An antibody Fv against a coral thioredoxin

A tyrosine lies in a loop just beyond a helix of thioredoxin from Acroporidae, the target of this study. Around it are the target's N-terminus, a hydrophobic patch and several charged side chains. The binder was an antibody Fv with a heavy chain (HC) and a light chain (LC). All structures and effects described here came from a structure prediction model, and real binding may differ.

Target sequence: MLEFEGSEKEYEHILKSYPDKLLVIDFFAEWCGPCRHMKPCLRECDEKYPEIVIVKVDVDANEAVANKENIEVMPTFIFYKNGMKLGEFSGSSKEALMNKIQEFLNDK

Starting design: VH: EVKLLESGPGLVQPSQTLSLTCTVSGFSLTKSGVSWVRQPPGKGLEWIAAIEKDGDKEYNSALKSRLSINRDTSKSQVFLKMNSLQTEDTAIYFCTRDKKSDGPDYWGPGTMVTVSS VL: DIQMTQSPPSLSASLGDKVTITCQASQDVRRYLAWYQQKPGKAPRQLIRYAILPPLGTPSRFSGSGSGRDFSFSISNVASEDIASYYCLQYNTLSTFGAGTKLEIK

Folding the sequences together gives this model.
Amino acid sequence: MLEFEGSEKEYEHILKSYPDKLLVIDFFAEWCGPCRHMKPCLRECDEKYPEIVIVKVDVDANEAVANKENIEVMPTFIFYKNGMKLGEFSGSSKEALMNKIQEFLNDK
Amino acid sequence: EVKLLESGPGLVQPSQTLSLTCTVSGFSLTKSGVSWVRQPPGKGLEWIAAIEKDGDKEYNSALKSRLSINRDTSKSQVFLKMNSLQTEDTAIYFCTRDKKSDGPDYWGPGTMVTVSS
Amino acid sequence: DIQMTQSPPSLSASLGDKVTITCQASQDVRRYLAWYQQKPGKAPRQLIRYAILPPLGTPSRFSGSGSGRDFSFSISNVASEDIASYYCLQYNTLSTFGAGTKLEIK
Repeated sequence: MLEFEGSEKEYEHILKSYPDKLLVIDFFAEWCGPCRHMKPCLRECDEKYPEIVIVKVDVDANEAVANKENIEVMPTFIFYKNGMKLGEFSGSSKEALMNKIQEFLNDK
Repeated sequence: EVKLLESGPGLVQPSQTLSLTCTVSGFSLTKSGVSWVRQPPGKGLEWIAAIEKDGDKEYNSALKSRLSINRDTSKSQVFLKMNSLQTEDTAIYFCTRDKKSDGPDYWGPGTMVTVSS
Repeated sequence: DIQMTQSPPSLSASLGDKVTITCQASQDVRRYLAWYQQKPGKAPRQLIRYAILPPLGTPSRFSGSGSGRDFSFSISNVASEDIASYYCLQYNTLSTFGAGTKLEIK
């Protein structure tokens, strides 16, 4: 999994660097218990789906990016493909995350 | 601005212990790890040791028995020791910022270590 | 431990050529592979990380591809400033450099 640290410009660069891959952007905080509980699921998804790229964004280290995406609840997962936002969901449901990944991988 | 600077003895004798210091600025050792990489003259790069942001240590398997990596986070310093030096340990030694997701991204200029009688 | 087999060990190109360097890992390293450029007497410079991600500001003529065990690095439109040695690095399990590729201009 990629751990992001950088500017908004670097964030936008990453969103476009993986053509034809589903980007799963995980906005988290170290103080967030539900965020930590999702780590094993994220690792499993990263290993199971070669068509995805998981990018972790610590909101405390990346305030500008978190503000740009209007992150208010953690964890929040935002889905991108070819620089275009496909959707988002907030919460710690492993099933919901995997269902969203499968939905966006199958739907173009 | 991220910077790393190696310091070391330059010339050492066989069987002695090498002590190297990496002084870092522009980032915290509690947020990013540091690796040591060496390069013998005219040869390729060899990763030798790392200390991660949580303090976990990793060593090149072939060198592990002779290596010790430590840090002082309050002084922004990482230390490498290598025991039982041989002439084959002659190399430029680099320290580099090493994040698990990115690998080595910022490098010091390196310090030359010559092991010779 | 993971061995990295980098090919070719040296490469001669004309200005404007496209060149490709490969690295093969002895085990799956997922996307934890980076590419480095090193000019004589200088520290290495990271050109690609996480298999295909160039740092912001990296010239677009440098590209990486692959995942798992097989990786490629390409330079399109080779320029004289590209004369250097190039190394892959796996950083999935410990870290292992490839042996390097020396690029020269004809």

Numbering is sequential along each chain, and residues without an HC or LC label belong to the target.

In the starting model, LC Y50, LC I52, LC L53 and LC L56 of CDR-L2 lay along the N-terminus, the helix bearing H13 and the loop bearing Y18. From CDR-L1, LC R30 formed salt bridges with D46 and E47, while LC R31 and LC Y32 hydrogen-bonded to the target's backbone. From CDR-H3, HC K99 paired with E5 and HC S101 met L2 and E3. Each trial made one substitution in the incumbent, the best design so far, and was judged against it.

The first trial, HC D102->I, was predicted to strengthen binding. The aspartate in CDR-H3 had grazed L2 and E3, and the isoleucine only grazed L2. Such light contacts explain little, but removing a negative charge near E3 and offering a hydrocarbon to L2 may have helped. The variant became the incumbent, and HC I102 was carried forward.

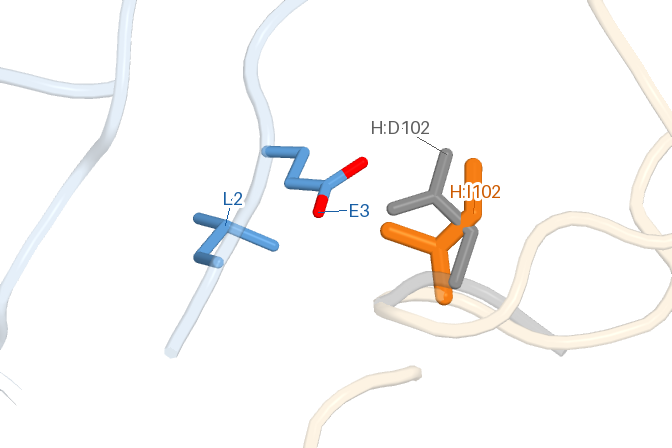
HC D102->I beside L2 and E3, with the old side chain gray, the new one orange and the target's residues blue. These views use one predicted model apiece and draw its polar contacts as dashes; the discussion ignores those that don't recur across predictions.

With LC P55->S, predicted affinity fell sharply. The proline in CDR-L2 had only brushed H13, yet the serine variant could not be placed on the target with confidence. Proline restricts the backbone, so its value may have lain in shaping the loop. The incumbent stayed.

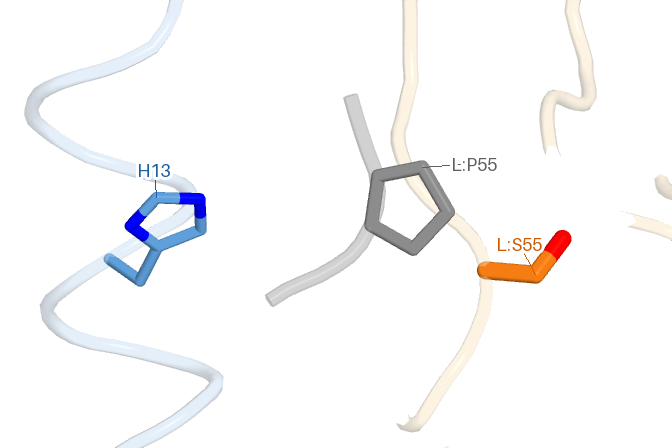
LC P55->S, shown with H13.

LC Y32->F was predicted to weaken binding greatly and was discarded. The tyrosine had hydrogen-bonded to the backbone of M1, and phenylalanine keeps the ring but lacks the hydroxyl needed for that bond. No reliable complex emerged, which suggests that this small polar group helped to fix the target's N-terminus against the antibody.

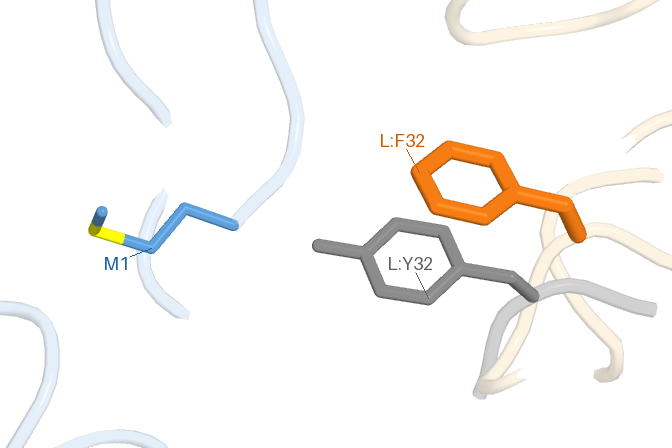
LC Y32->F next to M1.

Predicted affinity dropped steeply with LC L53->K. The leucine had nestled against L2, I14 and Y18, a largely nonpolar surface. Lysine would bring a charge into that patch, probably shedding water without gaining a partner. The variant's placement was uncertain, and the leucine remained.

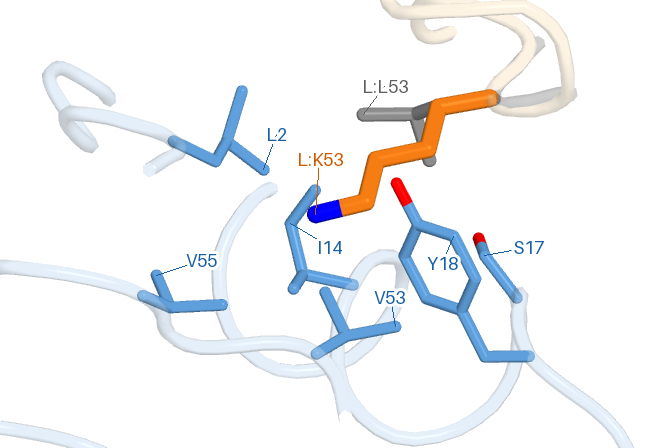
LC L53->K laid onto the earlier design's pose, among L2, I14, S17, Y18, V53 and V55.

The trial of LC P55->G brought a large loss of predicted affinity. Glycine gave up the faint contact with H13 and replaced the most constrained backbone with the most flexible. As with serine, no dependable binding geometry was found, consistent with a loop that relied on proline for its shape.

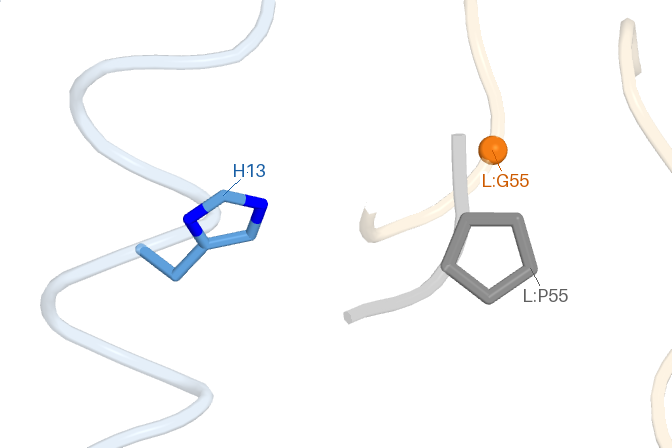
LC P55->G, shown with H13.

One position earlier, LC P54->L was predicted to weaken binding severely. This proline had hydrogen-bonded to H13 through its backbone. Leucine has the same carbonyl, but without the ring it may not have held that group in the same direction. The model could not settle on a complex, and the incumbent was unchanged.

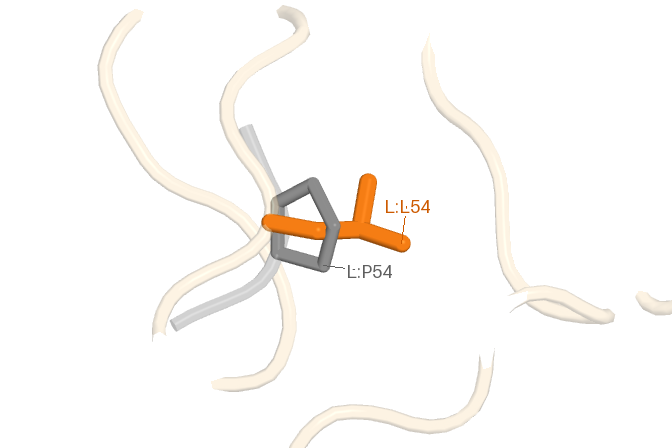
LC P54->L, with no target residue near enough to be drawn.

In CDR-H3, HC S101->N lowered predicted affinity by a wide margin. The serine had fitted against L2 and E3 and hydrogen-bonded to the backbone of E3. Asparagine can also form hydrogen bonds, but its amide is bulkier and reaches farther, perhaps too far for this close approach. The variant had no trustworthy pose and was set aside.

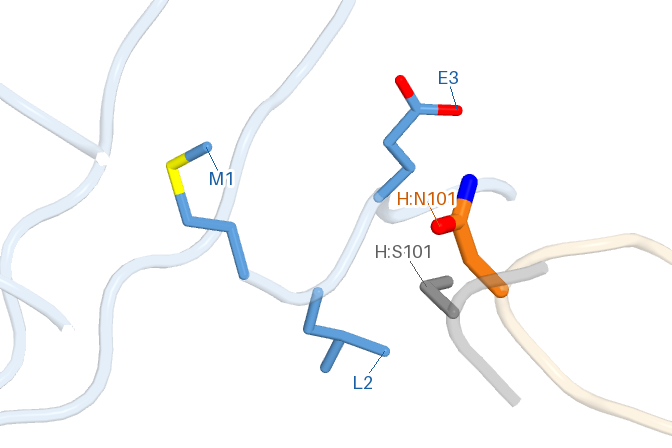
HC S101->N beside M1, L2 and E3.

LC P55->M left predicted binding much weaker. Methionine offered more nonpolar surface than the proline that had skimmed H13, but the docking was again uncertain. Polar, minimal and long hydrophobic replacements had now fared alike, pointing to proline's backbone constraint as the property they all lacked.

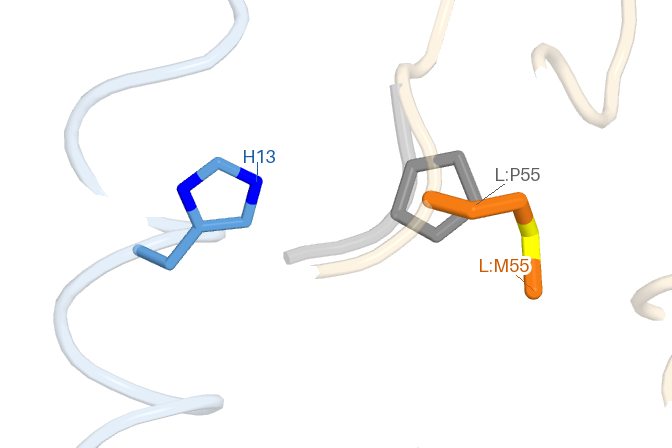
LC P55->M laid onto the earlier design's pose, near H13.

For LC P54->R, the prediction was a steep fall in affinity. With no convincing complex, the fate of the backbone hydrogen bond to H13 could not be read. Arginine and leucine differ greatly in chemistry, so their similar results were more simply attributed to loss of the proline. Both prolines stayed in the incumbent.

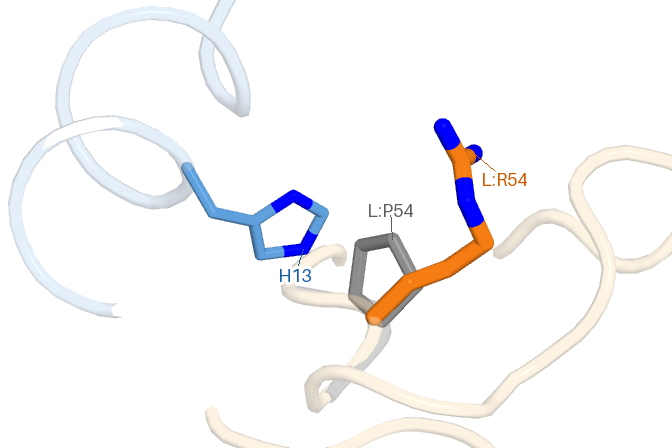
LC P54->R, shown with H13.

LC L53->Y was also predicted to weaken binding greatly. Tyrosine is uncharged, but its broad, rigid ring may not have fitted where leucine had lain against L2, I14 and Y18, and the variant found no secure placement. Since lysine and tyrosine are both longer than leucine and end in polar groups, the patch appeared to favor a compact hydrocarbon.

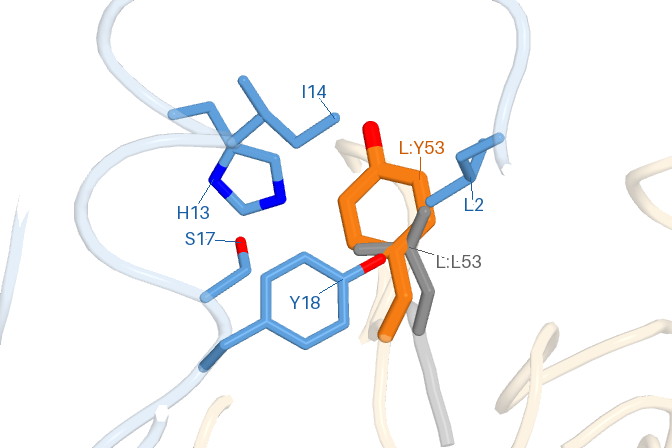
LC L53->Y among L2, H13, I14, S17 and Y18.

Predicted affinity fell heavily on making LC R31->Y. The arginine had sat near the like charge of K21, but it had also hydrogen-bonded to the backbone of the target's P50 and I52. Tyrosine removed the charge along with the guanidinium group that supplied those bonds. The resulting model was unreliable, suggesting that the bonds outweighed any repulsion, and the arginine was retained.

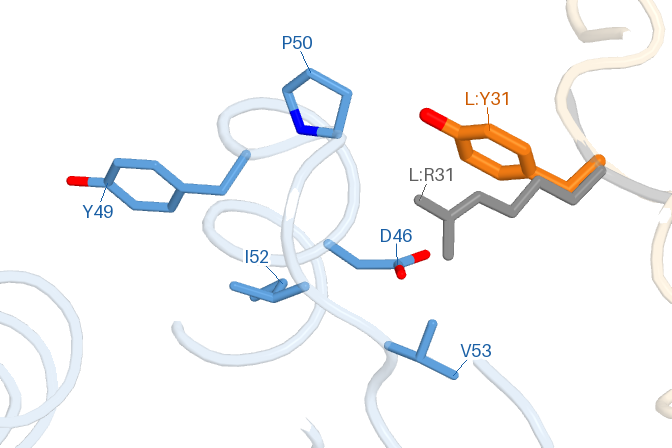
LC R31->Y laid onto the earlier design's pose, with the target's D46, Y49, P50, I52 and V53.

LC I52->A left predicted affinity essentially unchanged. Alanine still rested against Y18, as isoleucine had, so the larger side chain seemed dispensable. Elsewhere, the backbone hydrogen bond from LC P54 to H13 and the contact of LC L56 with K9 disappeared without an evident net cost. The substitution offered no gain and was not carried forward.

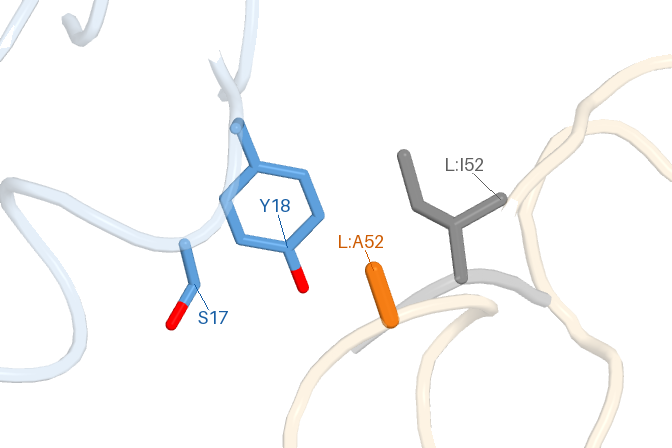
LC I52->A beside S17 and Y18.

LC L56->V was predicted to weaken binding drastically. The leucine had lain across K9, E10 and H13 on the helix, where even charged residues offer nonpolar stems for packing. Valine is shorter and branches closer to the backbone, so it may have failed to span that surface. Its complex could not be modelled with confidence, and the incumbent held.

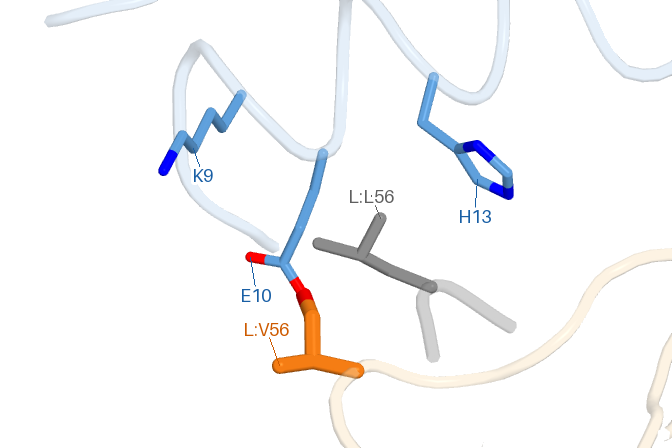
LC L56->V against K9, E10 and H13.

With LC R31->K, predicted affinity was far lower, and no clear binding mode emerged. Lysine kept the positive charge near K21, but its single ammonium group could probably not reproduce arginine's bonds to the backbone of the target's P50 and I52. Together with the tyrosine result, this implied a need for the reach and geometry of the guanidinium group.

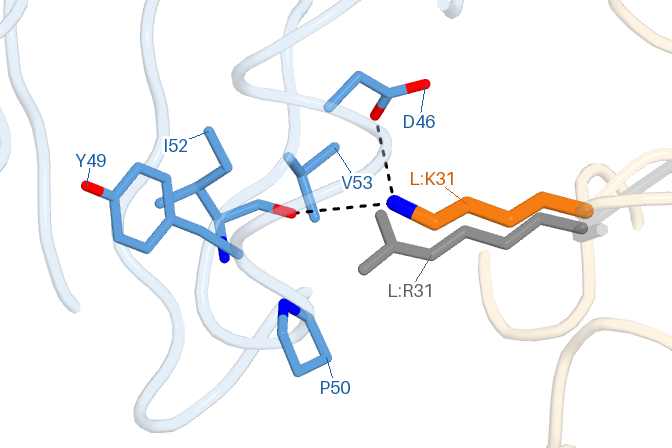
LC R31->K with the target's D46, Y49, P50, I52 and V53.

LC A51->F was predicted to strengthen binding greatly. The alanine in CDR-L2 had made no consistent contact with the target, whereas the phenylalanine packed against Y18. Its ring probably covered aromatic surface that a methyl group could not reach. The salt bridge between LC R30 and E47 was lost, apparently a smaller cost than the new packing repaid. The variant became the incumbent.

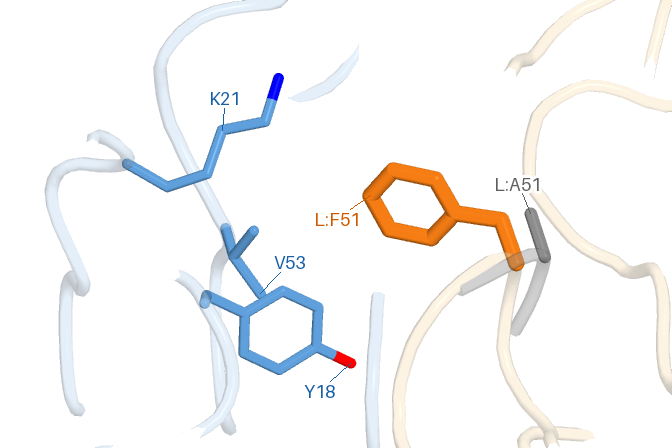
LC A51->F beside Y18, K21 and V53.

The best design overall thus combined HC D102->I with LC A51->F.

Final design: VH: EVKLLESGPGLVQPSQTLSLTCTVSGFSLTKSGVSWVRQPPGKGLEWIAAIEKDGDKEYNSALKSRLSINRDTSKSQVFLKMNSLQTEDTAIYFCTRDKKSIGPDYWGPGTMVTVSS VL: DIQMTQSPPSLSASLGDKVTITCQASQDVRRYLAWYQQKPGKAPRQLIRYFILPPLGTPSRFSGSGSGRDFSFSISNVASEDIASYYCLQYNTLSTFGAGTKLEIK

Its predicted binding was much stronger than that of the starting design, although confidence in the modelled interface was only moderate. Most of the original contacts persisted. However, LC R30 had neither of its initial salt bridges and lay near the like charge of R43, and the starting hydrogen bond between the backbone of LC Y50 and Y18 was absent.

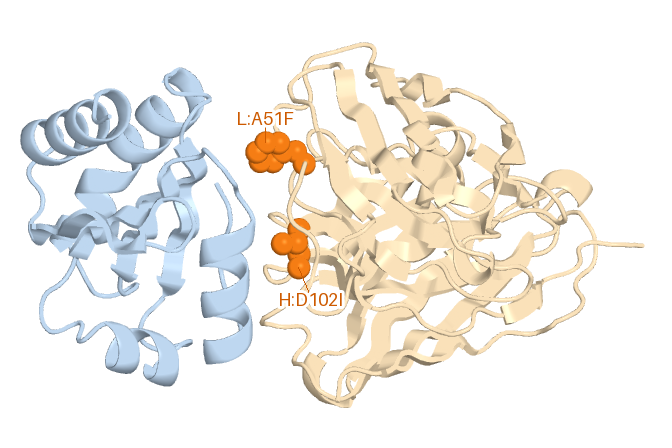
The final complex, with the target pale blue, the binder pale orange and the side chains that differ from the start as orange spheres.

For this target, the predictions favored a closely fitted, hydrophobic CDR-L2. They called for an aromatic ring at LC position 51 against Y18, leucine at LC position 53 on the patch of L2, I14 and Y18, and leucine at LC position 56 along the helix. LC P54 and LC P55 appeared to support that arrangement, while LC position 52 accepted either isoleucine or alanine.

Around this core, the predictions favored precise hydrogen bonds to the target's backbone: the hydroxyl of LC Y32 to M1, the small HC S101 to E3, and the guanidinium of LC R31 to the target's P50 and I52. Isoleucine was preferred to aspartate at HC position 102, near L2 and E3. The contacts of LC Y50 with M1 and L2 and the salt bridge from HC K99 to E5 persisted but were never tested. The predictions argued against replacing either proline, putting long, polar-tipped side chains on the hydrophobic patch, and assuming that a similar residue would serve, since tyrosine to phenylalanine, serine to asparagine, leucine to valine and arginine to lysine all cost much of the predicted affinity.